A proline set between two glycines marks the binding site on this target, a RES family NAD+ phosphorylase from Paracoccaceae. Its loop lies beside strands that offer small nonpolar side chains and a few charged ones.

Target sequence: MPAVEAVADLRIWRILRASDLPRLMDGAHHPEGRFHHDGQPAFYCSPSPQAAGHAVAPYLRPGDGPRLLVPLRLTVAGLCDLRDPATLARLGLAGDETAVPWRPQRAAGLPATTWRASDAVRASGAPGMIYTARSAPDRWHLVLFAWNAGPGSAALAPAGPPRPFIAPG

The binder is a nanobody, starting as: EVQLVESGGGLVQAGESLRLSCAASGSISSFVELGWYRQPPGKQREGVAAIYSSGNILYAESVKGRFAISKANAKNTVYLQMNSLRPEDTAVYYCKVARDLRVYWGQGTQVTVSS

Numbering runs sequentially along each chain, without an antibody scheme. All structures and binding outcomes here come from computation, not experiment. Each trial is compared with the reference, the best design so far, which is initially the starting sequence.

## Trial 1: S54→Q

In the binder's CDR2, S54 rests against target T75 and hydrogen-bonds to it. What does a longer glutamine do?

Prediction: The variant scores about level with the reference, so serine stays. Q54 keeps the T75 contacts, leans on target R73 and bonds to the backbones of R73 and A155. Binder N56 loses its contact with A155, which may cancel the gain.

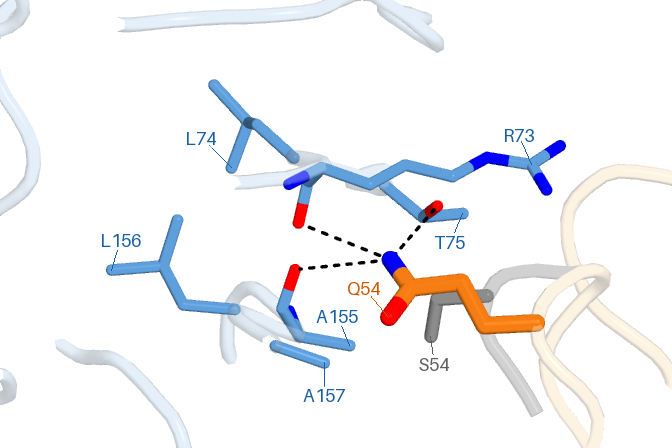
S54→Q near target R73, T75 and A155, with the old side chain gray, the new one orange and target residues blue. These views use one predicted model apiece and draw its polar contacts as dashes; only those that persist from model to model count as bonds in the text.

## Trial 2: A50→K

The binder's A50, in CDR2, touches the target's loop proline, P151. How does lysine fare there?

Prediction: It scores far below the reference. No reliable binding pose emerges, probably because a long, charged side chain cannot fit where a methyl group meets the ring.

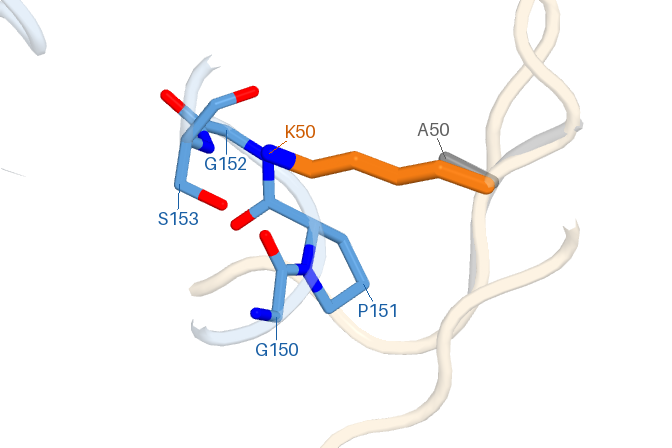
A50→K, overlaid on the earlier pose, beside target P151 and G152.

## Trial 3: Y52→W

Binder Y52, in CDR2, lies against target A155 and hydrogen-bonds to the backbone of G152 and S153. What happens with tryptophan?

Prediction: The design scores far below the reference and has no convincing pose. Tryptophan is bulkier and lacks the hydroxyl that likely anchors tyrosine to the loop.

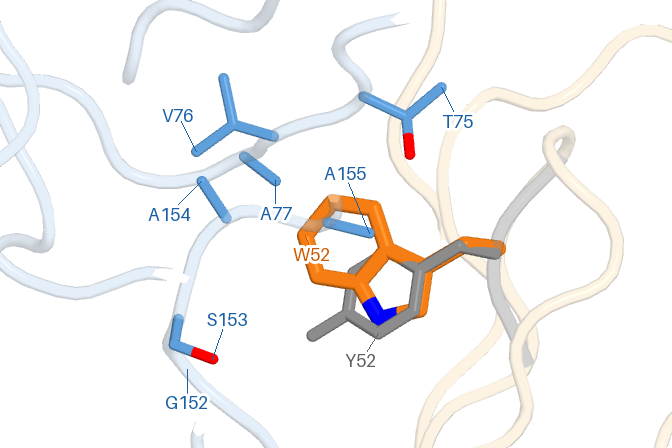
Y52→W with target G152, S153 and A155.

## Trial 4: N56→Q

N56 of the binder's CDR2 contacts target A155. What is the effect of lengthening it by one carbon?

Prediction: Glutamine scores above the reference and is carried forward. It touches target A155 and A157 and hydrogen-bonds to N148 and the L156 backbone. The extra reach appears to bring the amide to these partners.

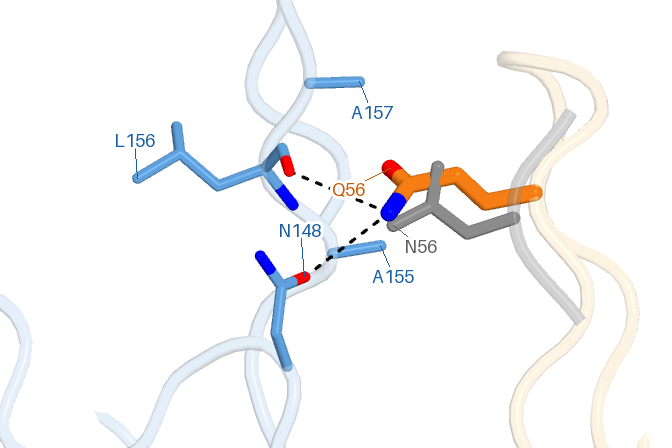
N56→Q among target N148, A155, L156 and A157.

## Trial 5: Q56→E

Binder Q56 now bonds to target N148 and the L156 backbone. How does glutamate, similar in shape, compare?

Prediction: It scores far below the reference, with no dependable pose. A carboxylate cannot donate hydrogen bonds as an amide does, and its charge may be costly to bury.

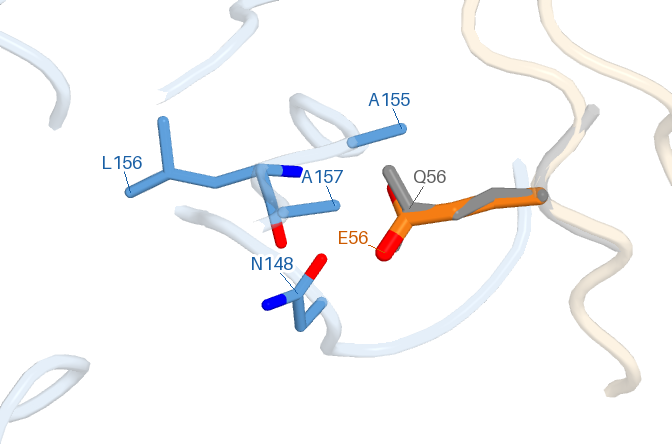
Q56→E, placed on the earlier pose, near target N148 and L156.

## Trial 6: Y59→R

Y59, in the binder's CDR2, only grazes target G150 and P151. What follows from putting arginine here?

Prediction: This design scores above the reference and replaces it. R59 is just as peripheral to G150 and P151, so the contacts do not explain the gain.

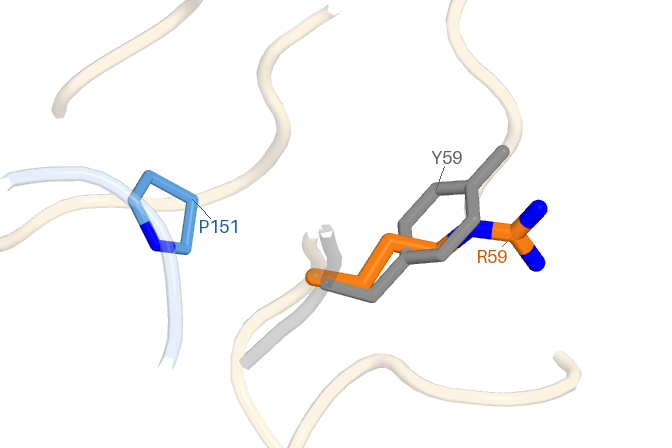
Y59→R and target P151.

## Trial 7: Q56→L

Besides bonding to target N148 and L156, binder Q56 rests on A155. How does nonpolar leucine do?

Prediction: Leucine scores far below the reference. It still touches A155, but the hydrogen bonds vanish and binder L58 loses its own A155 contact. Together with asparagine and glutamate, this suggests that the position needs both a neutral amide and enough length.

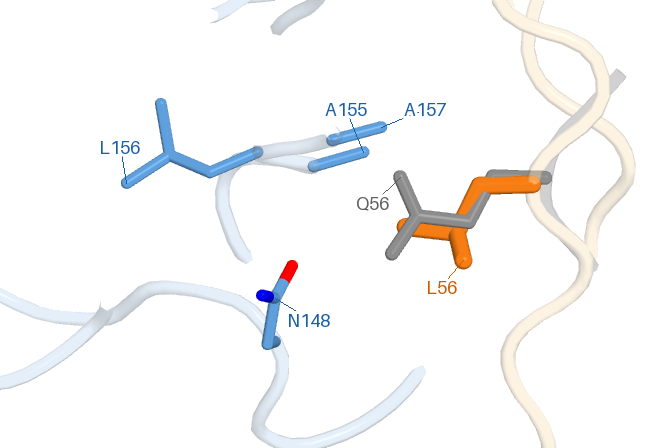
Q56→L beside target N148, A155 and L156.

## Trial 8: L58→F

Binder L58, in CDR2, sits against target N148, G150, P151 and A155. What does an aromatic ring change?

Prediction: Phenylalanine scores above the reference and is kept. It meets the same residues, so the benefit probably lies in fit, since flat aromatic faces pair well with proline rings and glycine backbone.

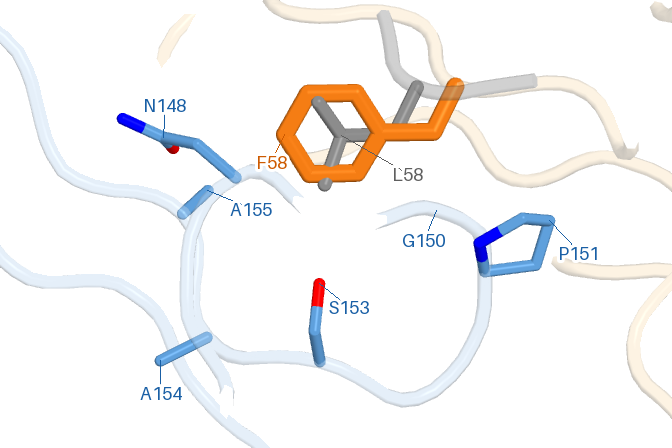
L58→F with target N148, G150, P151 and A155.

## Trial 9: S53→R/V103→Y

In the reference, CDR2's S53 hydrogen-bonds to target D9 and R73, while CDR3's V103 touches target E5. What if both grow larger?

Prediction: The pair scores far below the reference and cannot be placed reliably. Arginine might repel R73, and either side chain might crowd the interface, but this trial cannot separate their effects.

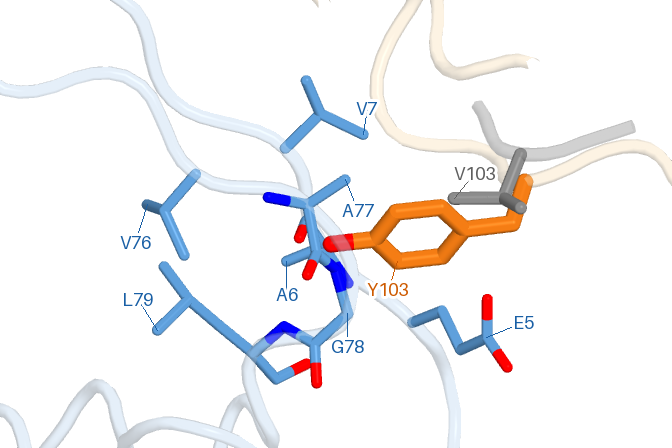
V103→Y, overlaid on the earlier pose, near target E5, V7 and A77.

## Trial 10: F58→H

Binder F58 covers target N148, G150, P151 and A155. How does histidine's ring compare?

Prediction: Histidine scores far below the reference, although it keeps those contacts and adds a hydrogen bond to the G150 backbone. That bond apparently cannot make up for a smaller, more polar ring on a patch that suits leucine and phenylalanine.

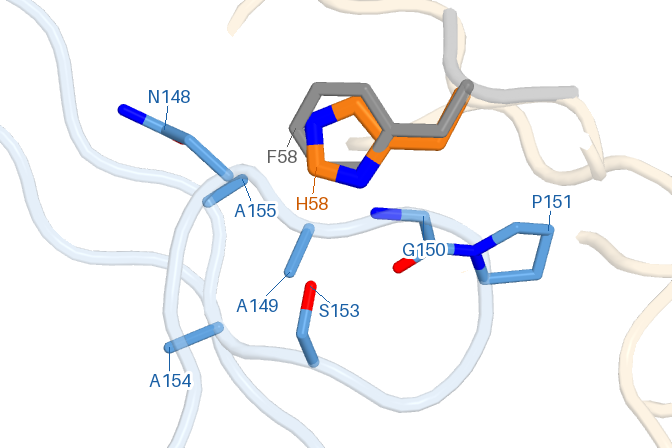
F58→H beside target N148, G150, P151 and A155.

## Trial 11: R99→K/V103→I

In the binder's CDR3, R99 has no lasting target contact and V103 meets target E5. What do two conservative substitutions bring?

Prediction: Together they score above the reference, and both are carried forward. I103 reaches target V7 and A77 as well as E5, while K99 still lacks a regular partner. Added nonpolar packing is a plausible cause, though neither substitution is tested alone.

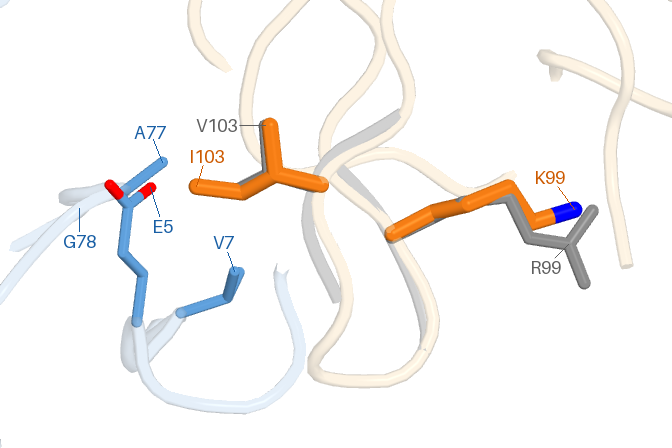
R99→K/V103→I with target E5, V7 and A77.

## Trial 12: K96→E

K96, in the binder's CDR3, just brushes target A77. What does reversing its charge do?

Prediction: The reversal scores far below the reference, leaving no trustworthy pose. So faint a contact does not explain this, though lysine may help shape CDR3 or maintain a favorable charge balance.

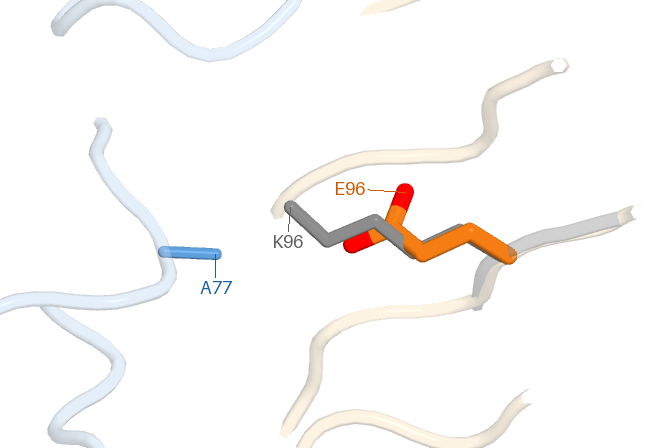
K96→E, placed on the earlier pose, near target A77.

## Trial 13: S53→E

Binder S53 bonds to both acidic D9 and basic R73 on the target. How does glutamate fare between them?

Prediction: It scores far below the reference, and the pose is uncertain. Repulsion from D9, or simple crowding, may outweigh any attraction to R73.

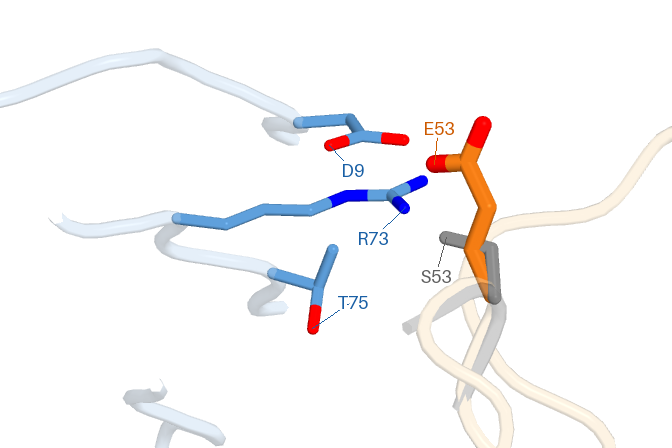
S53→E, overlaid on the earlier pose, with target D9, R73 and T75.

## Trial 14: S54→I/F58→D

Binder S54 now leans on target R73, and F58 on target N148, G150, P151 and A155. What if the first turns nonpolar and the second acidic?

Prediction: The combination scores far below the reference, without a credible pose. Aspartate against the proline is a reasonable suspect given the histidine result, but isoleucine could also contribute.

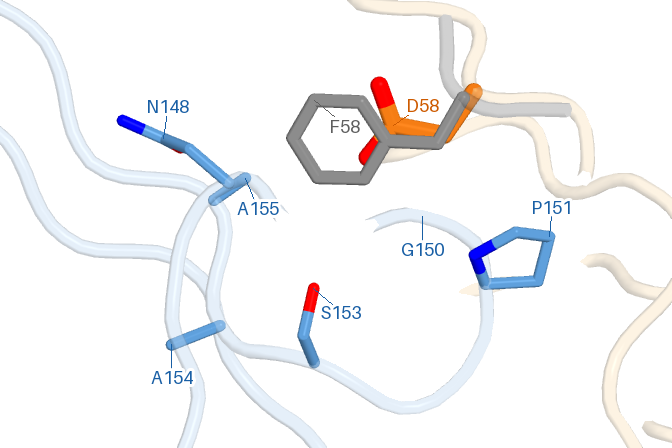
F58→D near target N148, G150, P151 and A155.

## Trial 15: I103→Y

Binder I103 nestles against target E5, V7 and A77. What does tyrosine do here as a single substitution?

Prediction: It scores far below the reference and yields no reliable pose. The ring is probably too large for a space that accepts valine or isoleucine.

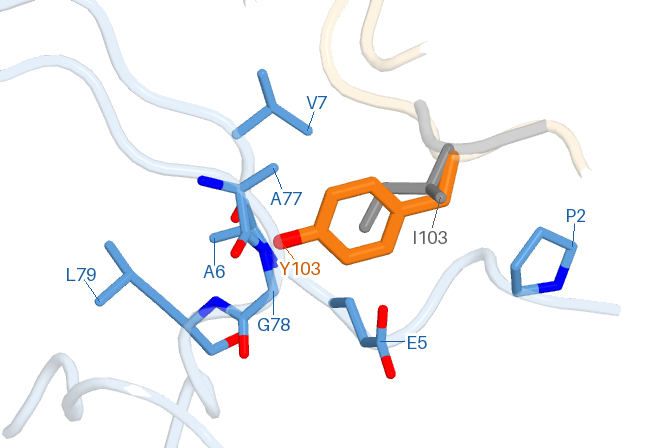
I103→Y, placed on the earlier pose, beside target E5, V7 and A77.

## Trial 16: L101→W

L101, in the binder's CDR3, skims target E5 and V7. What comes of a much larger side chain?

Prediction: Tryptophan scores below the reference. It does settle against V7, so the contacts leave the drop unexplained. Accommodating its bulk may strain the loop.

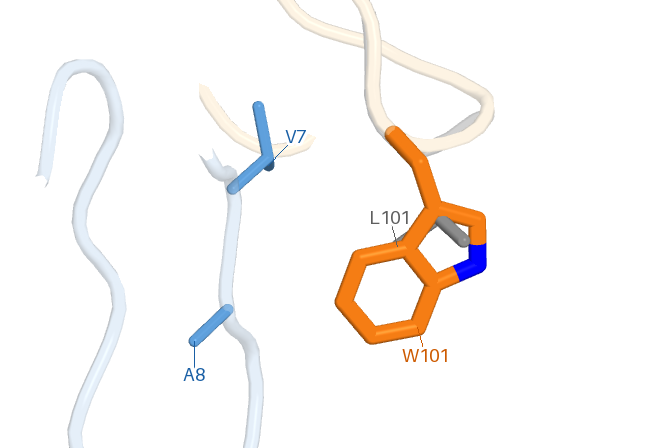
L101→W with target V7 and A8.

## Trial 17: Y52→I

Binder Y52 now touches target T75 and A155 while bonding to the G152 and S153 backbone. How does isoleucine compare?

Prediction: This variant scores below the reference. I52 keeps only the T75 contact. Elsewhere, binder V32 trades target T75 for D9 and binder K96 bonds to the target's A77 backbone, while binder A50 and Q56 lose target P151 and N148, respectively. As with tryptophan, losing tyrosine's hold on the loop is the likely cost.

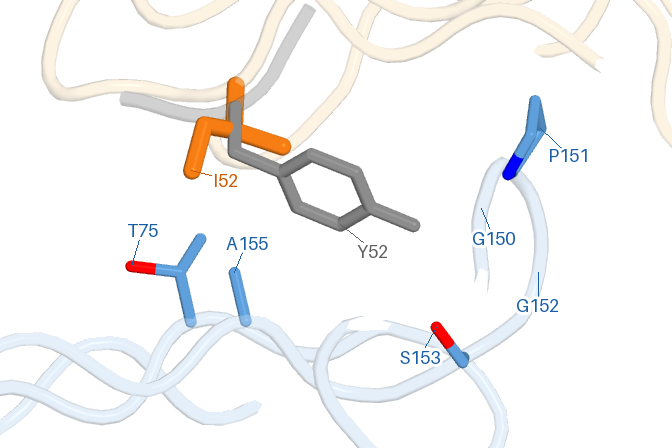
Y52→I near target T75, G152, S153 and A155.

## Trial 18: L101→V

Binder L101 makes only glancing contact with target E5 and V7. What does shortening it do?

Prediction: Valine scores about even with the reference, so leucine stays. V101 gains contact with E5 as binder I103 loses it, an exchange that may balance out.

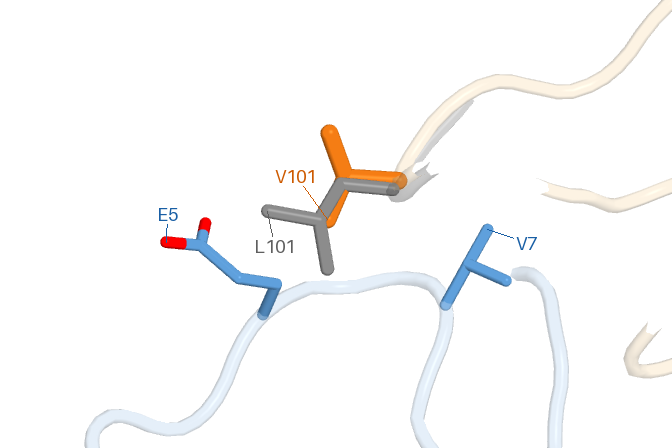
L101→V beside target E5 and V7.

## What this target wants

The best design is the one from trial 11. It carries N56→Q/L58→F/Y59→R/R99→K/V103→I, scores far above the start and has a confidently predicted interface.

Final sequence: EVQLVESGGGLVQAGESLRLSCAASGSISSFVELGWYRQPPGKQREGVAAIYSSGQIFRAESVKGRFAISKANAKNTVYLQMNSLRPEDTAVYYCKVAKDLRIYWGQGTQVTVSS

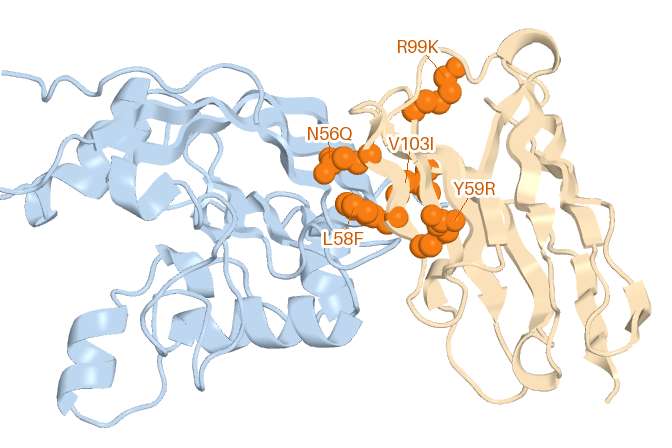
The final complex, with the target pale blue, the binder pale orange and side chains that differ from the start as orange spheres.

The predictions favor a binder whose CDR2 grips the target's P151 loop and the neighboring strand. That means tyrosine at 52 to bond to the loop backbone, glutamine at 56 to reach target N148 and L156, and a nonpolar side chain at 58, with phenylalanine the best tried. Small residues suit binder positions 50 and 53: alanine against the proline, and serine between target D9 and R73. Framework Y37 also holds the loop, though it is never varied.

Binder V32, A98 and I103 cover the strand surface around target V7, and a medium, branched nonpolar side chain is favored at 103. The predictions also prefer binder R59 and K96, for reasons the contacts do not reveal, and tolerate glutamine at 54 and valine at 101.

They weigh against lysine at 50, glutamate at 53, 56 or 96, tryptophan at 52 or 101, tyrosine at 103, and histidine at 58. They also disfavor trading the hydrogen bonds at 52 or 56 for purely nonpolar packing.